# Side-chain substitutions in a minibinder against 3-hydroxylacyl-ACP dehydratase

A surface that mixes hydrocarbon, backbone amides and charged groups poses a chemical problem: a binder must cover the nonpolar parts while compensating any polar groups it strips of water. Such a site on 3-hydroxylacyl-ACP dehydratase from Pseudomonadota was explored with a 65-residue minibinder. All structures and outcomes were computed by structure prediction, and none was confirmed experimentally.

Target sequence: MSLPLSKVELCQLLPHTGAMCLLDEVAEFSDREIRCRSRTHQDLANPLRRNGQLPAICGIEYVAQAMGIHGRLATGNQQKPAAGFLASLRDVKCTVERLDDIDAPLDILARRVADSADSVMCEFELRAGERTLLTGRATLLLQVR

Starting binder: MLVLSSPIPDGDYVLLLGLDLDEDGNVSIVGPKTIPKEDFEKNPKLSDFSPRWLSEEEAEEVFAQ

A model of the two together, with the target as the first chain:
């Protein structure tokens, strides 16, 4: 599998189809982190738009999709993280009210900062260029095999 | 309120999180709440794990049960 991972390839890793697959590419990943990009926040057909706008809190779904993809890709040597599900969020802060008027691509970053036998804590960030739009922490519960 | 749903592995349950954003950029979180998968599938306000916009009243109904 070669980077960057295209939209066709990455959407196969998610249950979402069509416009609900929000990411455009996987730019980089490692065992502990993933970076994705997207311009779909500008799309009028974005299914999360509300009253013609894409509220900034929708960035959480971008992050959730990136973390889901990372769970599918991060099959390193001895690691076998099962598909995780988002169980909690902490310290989530938005610096903007809406995403749809941002003229730059979004960068979606997630990094695993703590592991246990049945859970993973990630820090995440949504950026446009050097501008931080959304930060926070998420706990994923893992299916142990 | 934006409601996220996730299937719980091995489970007959679905996990729900509700998100609101205030004018200062603070995000409030409701839940997590687990409901039986069959109740999730029967609820016309929820979907196939896609996020849903619920009104305050609709969200109260979902998270109060």

Initially, the binder's strands lay against the target's helical I57, C58 and I60 and its strand from F85 to L89. Each mutant was made from, and compared with, the best design so far, called the baseline. All substitutions were in the binder.

## L17P

L17P replaced a strand leucine that packed against target L86, S88 and L89. The mutant was predicted to bind much worse and had no reliable pose. Proline lacks an amide hydrogen and restricts the backbone, so it probably distorted the strand.

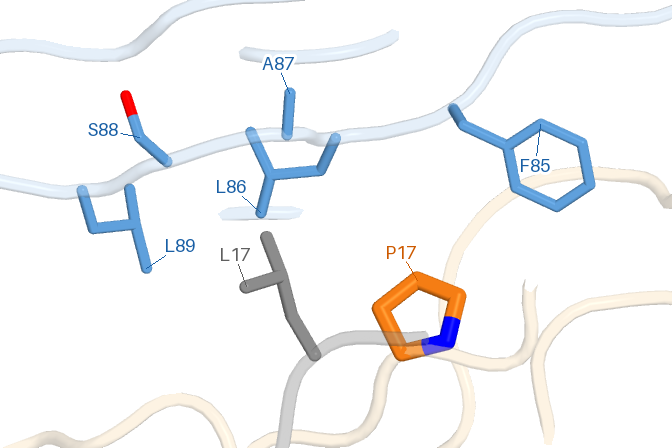
L17P beside target F85 to L89, with the old side chain gray, the new one orange and target residues blue. These views use one predicted model apiece and draw its polar contacts as dashes; the text follows the consensus of the predictions, so the two can differ.

## M1E

The terminal methionine replaced in M1E only grazed target R50. The calculation strongly disfavored the change. No dependable complex emerged, and so marginal a contact did not explain the loss.

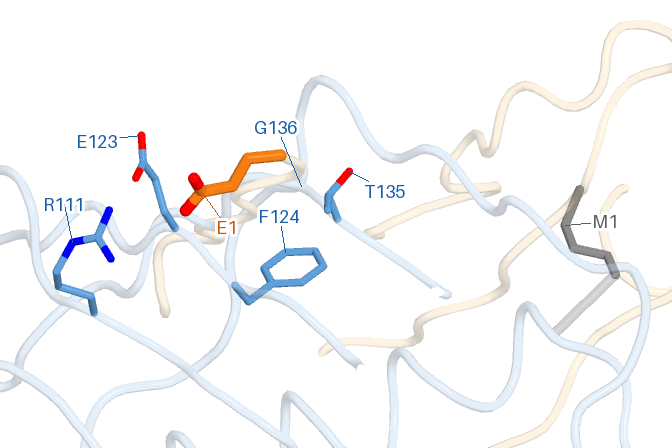
M1E superimposed on the baseline pose, with target R111, E123 and F124.

## L19K and L21N

Both leucines touched target I57, with L19 also reaching target I60 and L89, and L21 target C94. By the model, this mutant was far less likely to bind, and its placement was uncertain. Polar groups probably suited this hydrophobic patch poorly, although the substitutions were not separated.

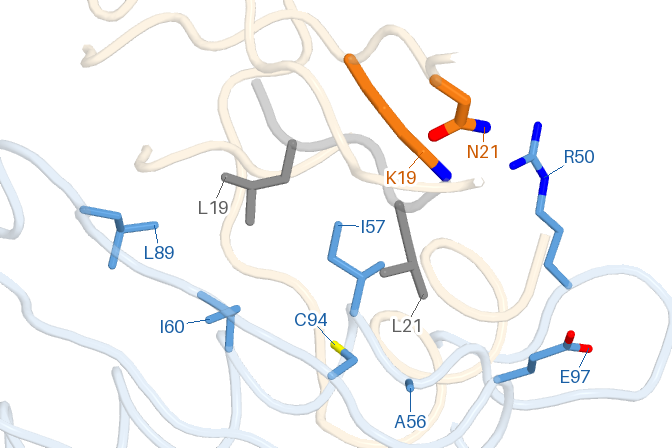
L19K and L21N overlaid on the baseline pose, near target I57, I60, L89 and C94.

## I8Q

I8Q altered a loop isoleucine that had no consistent target contact. The mutant was predicted to bind better and became the baseline. Q8 hydrogen-bonded to the backbone of target L86, and the backbone of binder P9 to target Q143, while binder S6 lost its packing against target F85. The amide apparently supplied polar bonding that isoleucine could not.

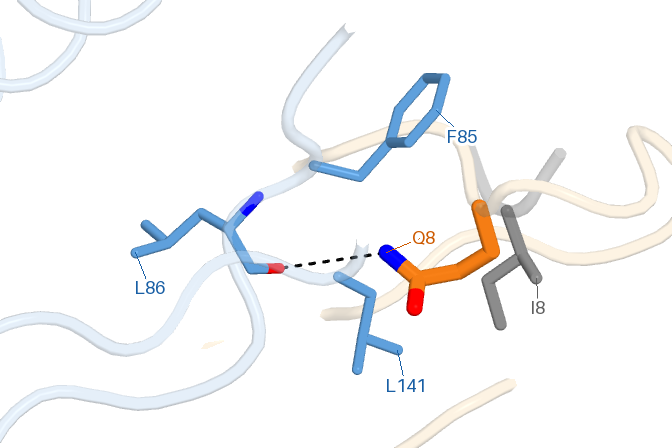
I8Q with target F85, L86 and L141.

## L2A, S6Y and G25Y

Among these strand residues, L2 rested on target I57 and C58, S6 hydrogen-bonded to the backbone of target L86, and G25 brushed target C94. The combination was expected to hurt severely, and it gave no trustworthy pose. Lost packing, a lost hydrogen bond or crowding by the tyrosines could each have contributed.

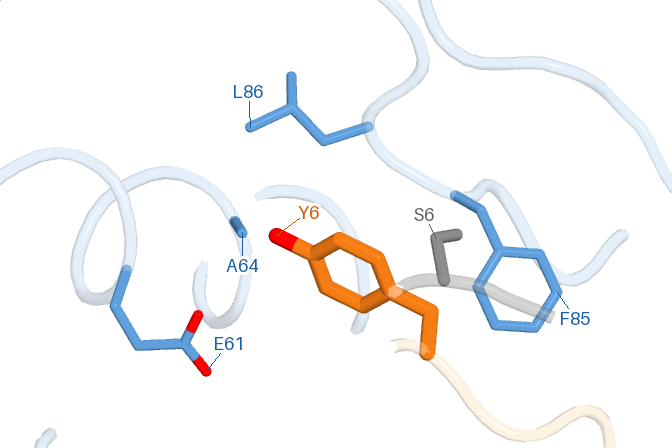
S6Y with target E61, A64, F85 and L86.

## P7Y, I29Q and P51A

In the baseline, loop residue P7 touched target F85, strand residue I29 met target L89, and strand residue P51 lay against target M20, L48 and E61. The calculation strongly favored this mutant, and all three substitutions were kept.

The pose shifted. Y7 packed on target P15, Q29 added a backbone hydrogen bond to its contact with target L89, and A51 retained target L48 and E61. Binder L4 reached target I60, S6 regained target F85 and Q8 bonded to the backbone of target A83, while binder P9 lost contacts. Better seating overall may have explained the gain, which could not be assigned to one substitution.

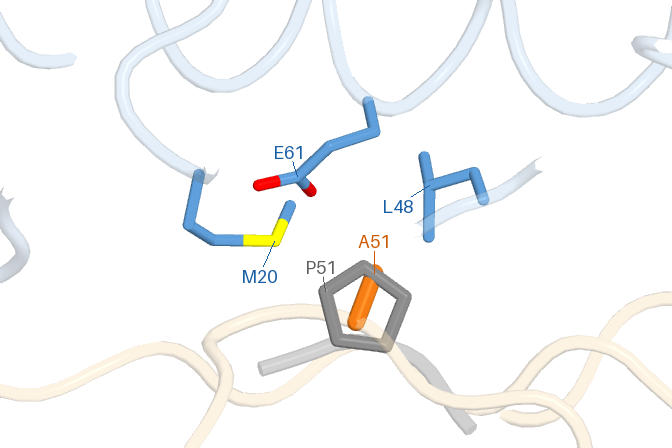
P51A with target M20, L48 and E61.

## Q8L, L19K and F49Y

Q8 bonded to the backbone of target A83, L19 covered target I57, I60 and L89, and loop residue F49 touched target M20 and P47. Predicted binding fell sharply, leaving no credible pose. L19K, again placing charge against hydrocarbon, was a plausible cause, but so was removing the Q8 amide.

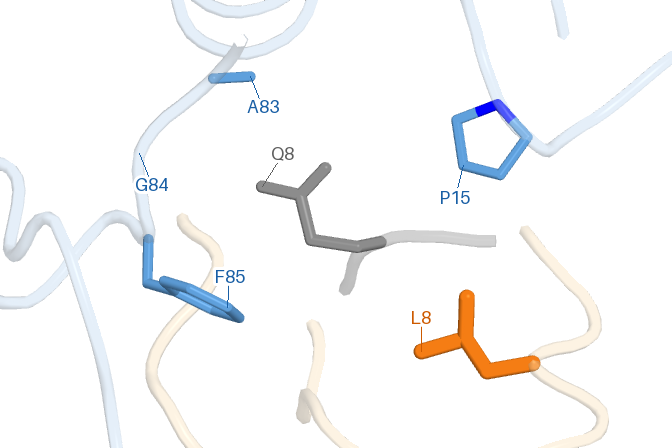
Q8L superimposed on the baseline pose, with target P15, A83, G84 and F85.

## S6M and L21F

S6 packed on target F85 and bonded to the backbone of target L86, while L21 touched target I57. The mutant was less likely to bind, by the model. M6 contacted target F85 and L86 without the hydrogen bond, and F21 spread across target A56, I57 and C94. Binder L4 and V27 lost target I60 and I57, respectively, suggesting that added bulk displaced useful packing.

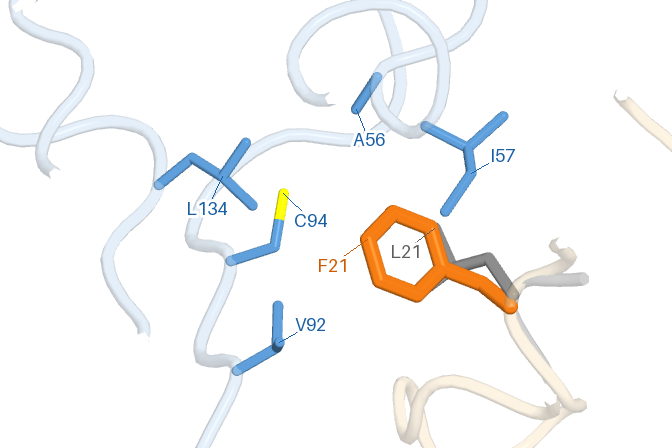
L21F with target A56, I57, V92 and C94.

## V27R

V27R replaced a strand valine lying against target I57 and V92. The calculation heavily disfavored it. R27 kept target V92 but lost I57, and binder Y13 lost target V144. A long, charged side chain probably fitted poorly into this compact nonpolar space.

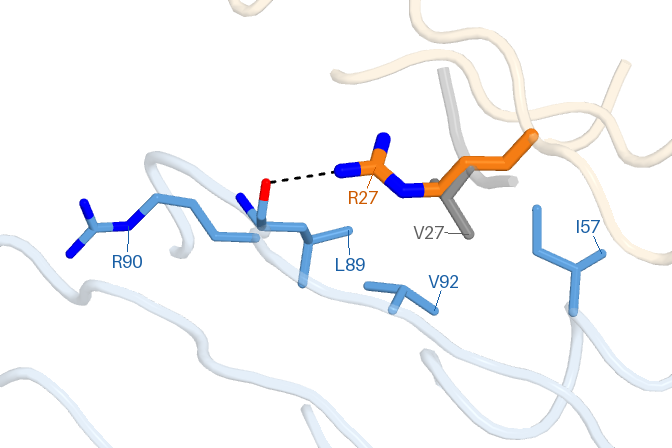
V27R with target I57, L89, R90 and V92.

## S6K, Q8H and L19F

S6 and Q8 bonded to the backbone at target L86 and A83, respectively, and L19 sat on target I57, I60 and L89. Together the changes were expected to hurt. K6 formed a salt bridge with target E61, H8 packed on target F85, and F19 kept the leucine's partners. The salt bridge apparently did not offset the loss of both original hydrogen bonds and of packing by binder L4, L15 and V27.

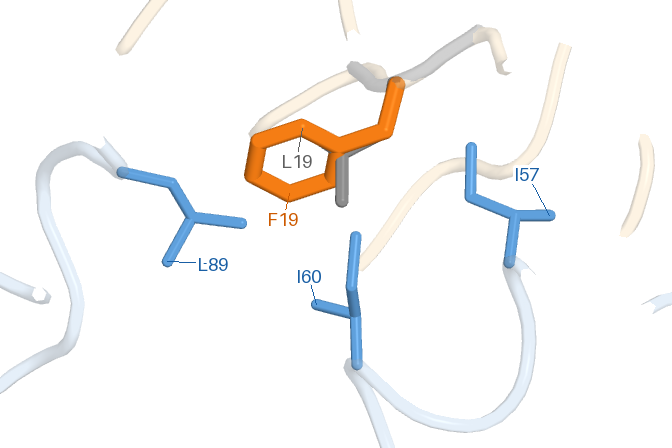
L19F with target I57, I60 and L89.

## D48N and F49K

In this binder loop, D48 had no persistent target contact, whereas F49 touched target M20 and P47. The mutant was predicted to bind better, and both substitutions were carried forward. Neither new residue contacted the target steadily, although binder P9 gained target P15 and binder Q29 gained target S88. The contacts offered no clear explanation, but making the acidic binder less negative may have helped.

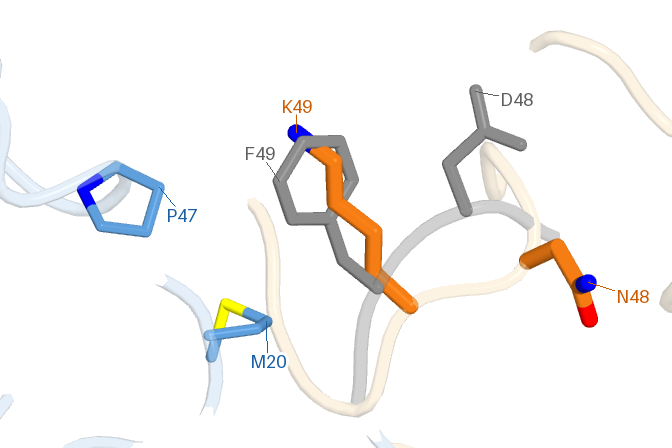
D48N and F49K with target M20 and P47.

## L2M, S6V and Y7L

L2 lay on target I57 and C58, S6 engaged target F85 and the L86 backbone, and Y7 covered target P15. The model made this mutant much less likely to bind. All three replacements kept their packing partners, but V6 could not form the hydrogen bond. The missing hydroxyl was one possible cause, though partners alone hardly explained so large a drop.

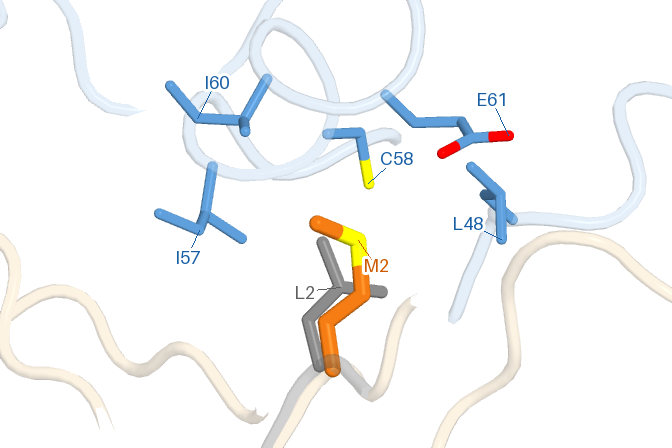
L2M with target L48, I57, C58, I60 and E61.

## L19V, Q29V and W53Q

L19 contacted target I57, I60 and L89, and Q29 packed on target S88 and L89 while bonding to the L89 backbone. Strand residue W53 bonded to the backbone of target L48 and covered target L48, R50, P55, I57 and C58. The calculation disfavored the mutant. Both valines retained only packing on target L89, while Q53 kept its hydrogen bond but packed only on target R50 and P55. Reduced coverage around target I57 probably contributed.

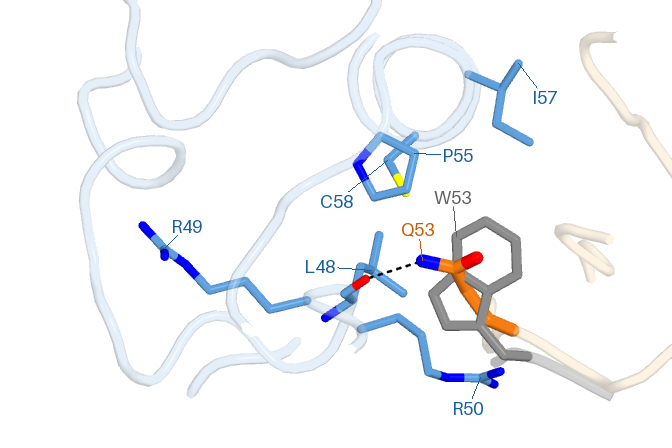
W53Q with target L48, R50, P55, I57 and C58.

## Q29E

Q29E changed the glutamine that touched target S88 and L89 and bonded to the L89 backbone. Binding was predicted to be far worse, and the complex could not be placed with confidence. Glutamate has a similar shape but cannot donate a hydrogen bond, and its charge was probably costly to bury.

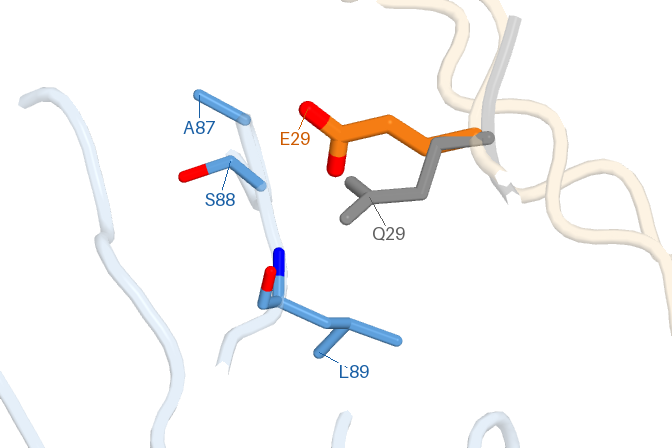
Q29E overlaid on the baseline pose, with target A87, S88 and L89.

## E60K

E60K reversed the charge of a binder helix residue with no stable target contact. Predicted binding was essentially unchanged, and the baseline was retained. K60 also made no steady contact, consistent with a position outside the interface.

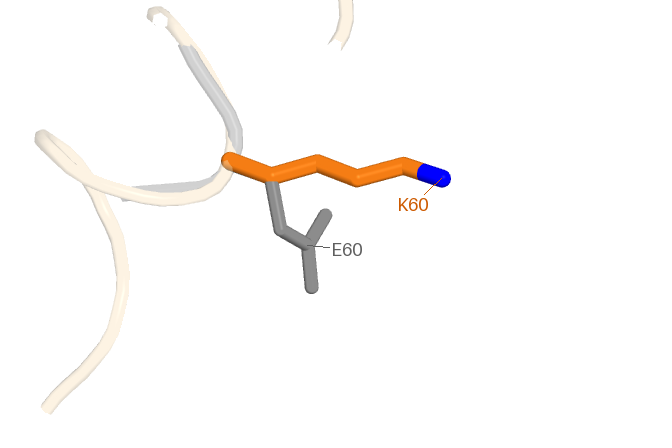
E60K, with no target residue close enough to be drawn.

## Q29I

Q29I restored the original isoleucine in place of the glutamine engaging target S88, L89 and the L89 backbone. This reversion was expected to hurt. I29 still packed on target L89 but lost S88 and the hydrogen bond. Together with the valine and glutamate results, this suggested a preference for a neutral hydrogen-bond donor.

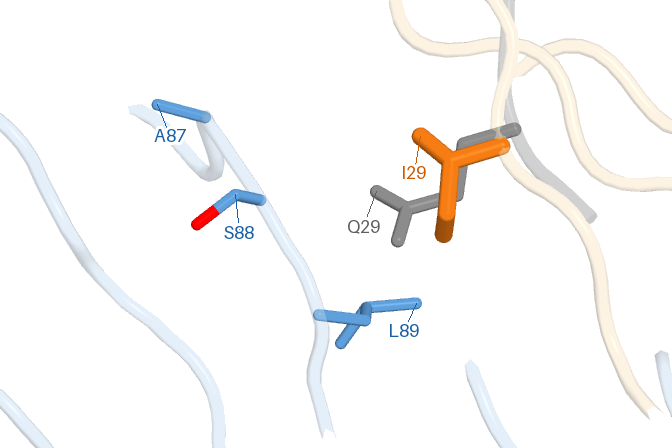
Q29I with target A87, S88 and L89.

## L4I, G11S and F40Y

Strand residue L4 touched target E61, while G11 in a loop and F40 in a helix had no regular target partners. By the model, the mutant was more likely to bind, and it became the baseline. I4 packed on target I60, E61 and L86, S11 met target F85, and Y40 packed against and hydrogen-bonded to target H16. Binder Q8 also bonded to the backbone of target G84, and binder K49 reached target M20. These additions may jointly have outweighed the contacts lost by binder Q29 and S50.

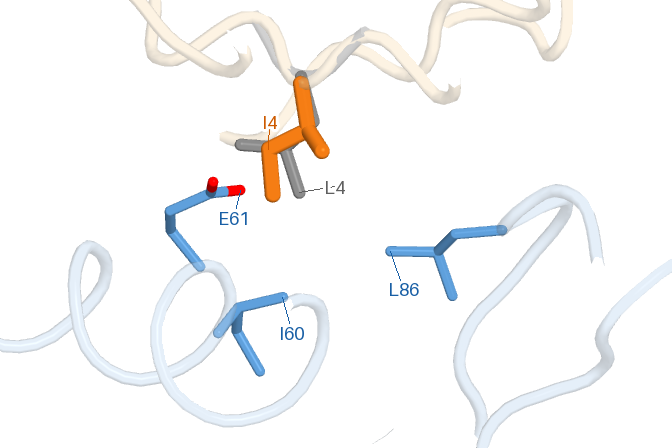
L4I with target I60, E61 and L86.

## A51D

The alanine replaced in A51D sat against target L48 and E61. The substitution was strongly disfavored by the calculation. D51 touched target H16 and lay near the like-charged target E61, while binder I4 lost its packing. Repulsion probably disturbed this region, despite new backbone hydrogen bonds to target V92, K93 and C94.

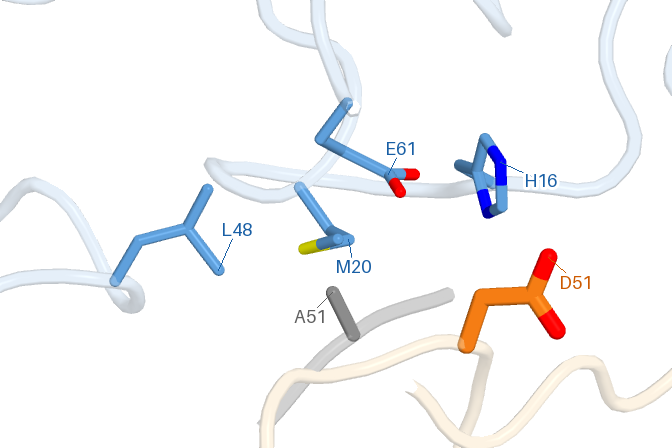
A51D with target H16, M20, L48 and E61.

## G25M, P32Y and K49D

G25 lightly touched target V92 and C94, loop residue P32 rested on target A87, and K49 met target M20. This mutant was predicted to bind much worse. The pose moved, none of the replacements held a steady contact, and binder I4, L15 and Q29 lost packing. Altered backbone preferences or added negative charge could have been responsible.

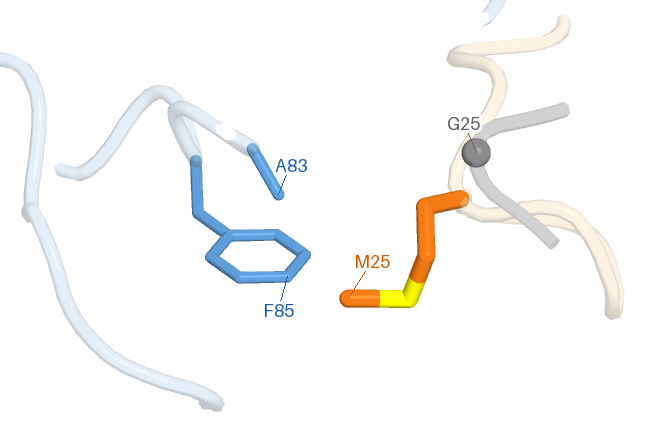
G25M with target A83 and F85, the previous binder overlaid on the new pose.

## What the predictions favor at this site

The best design carried L4I, P7Y, I8Q, G11S, I29Q, F40Y, D48N, F49K and P51A. Its modelled interface was confident, and it was predicted to bind far better than the starting binder.

Final binder: MLVISSYQPDSDYVLLLGLDLDEDGNVSQVGPKTIPKEDYEKNPKLSNKSARWLSEEEAEEVFAQ

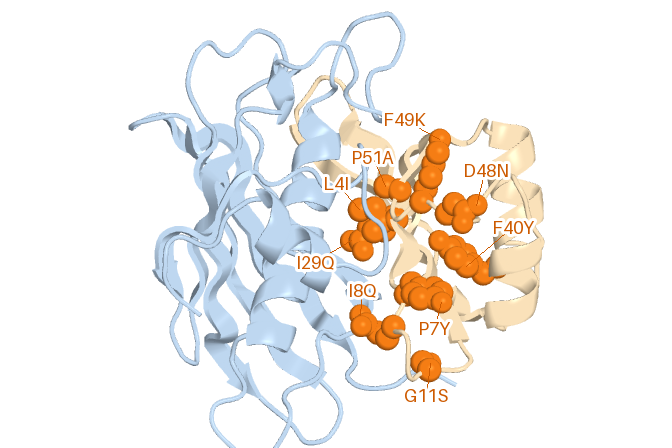
The final complex, with the target pale blue, the binder pale orange and substituted side chains as orange spheres.

The predictions favored nonpolar coverage of the patch around target I57, I60, L89 and V92 by binder L2, I4, L19, L21 and V27. Binder L15 and L17 extended this coverage along the target strand, and the large W53 ring spanned target L48 to I57. Neutral polar groups were favored beside the target backbone: binder Q29 at target L89, Q8 near target G84 and R72, and probably S6 at target L86. Small, uncharged A51 suited the space beside target E61. Binder Y7 at target P15 and Y40 at target H16 appeared useful, although neither was tested alone.

The calculations argued against proline at binder position 17, charged side chains on the hydrophobic patch, and acids at binder positions 1, 29 and 51. Extra bulk at binder positions 6, 19, 21 and 25 also appeared only in disfavored mutants, but always alongside other substitutions, so that warning was less certain.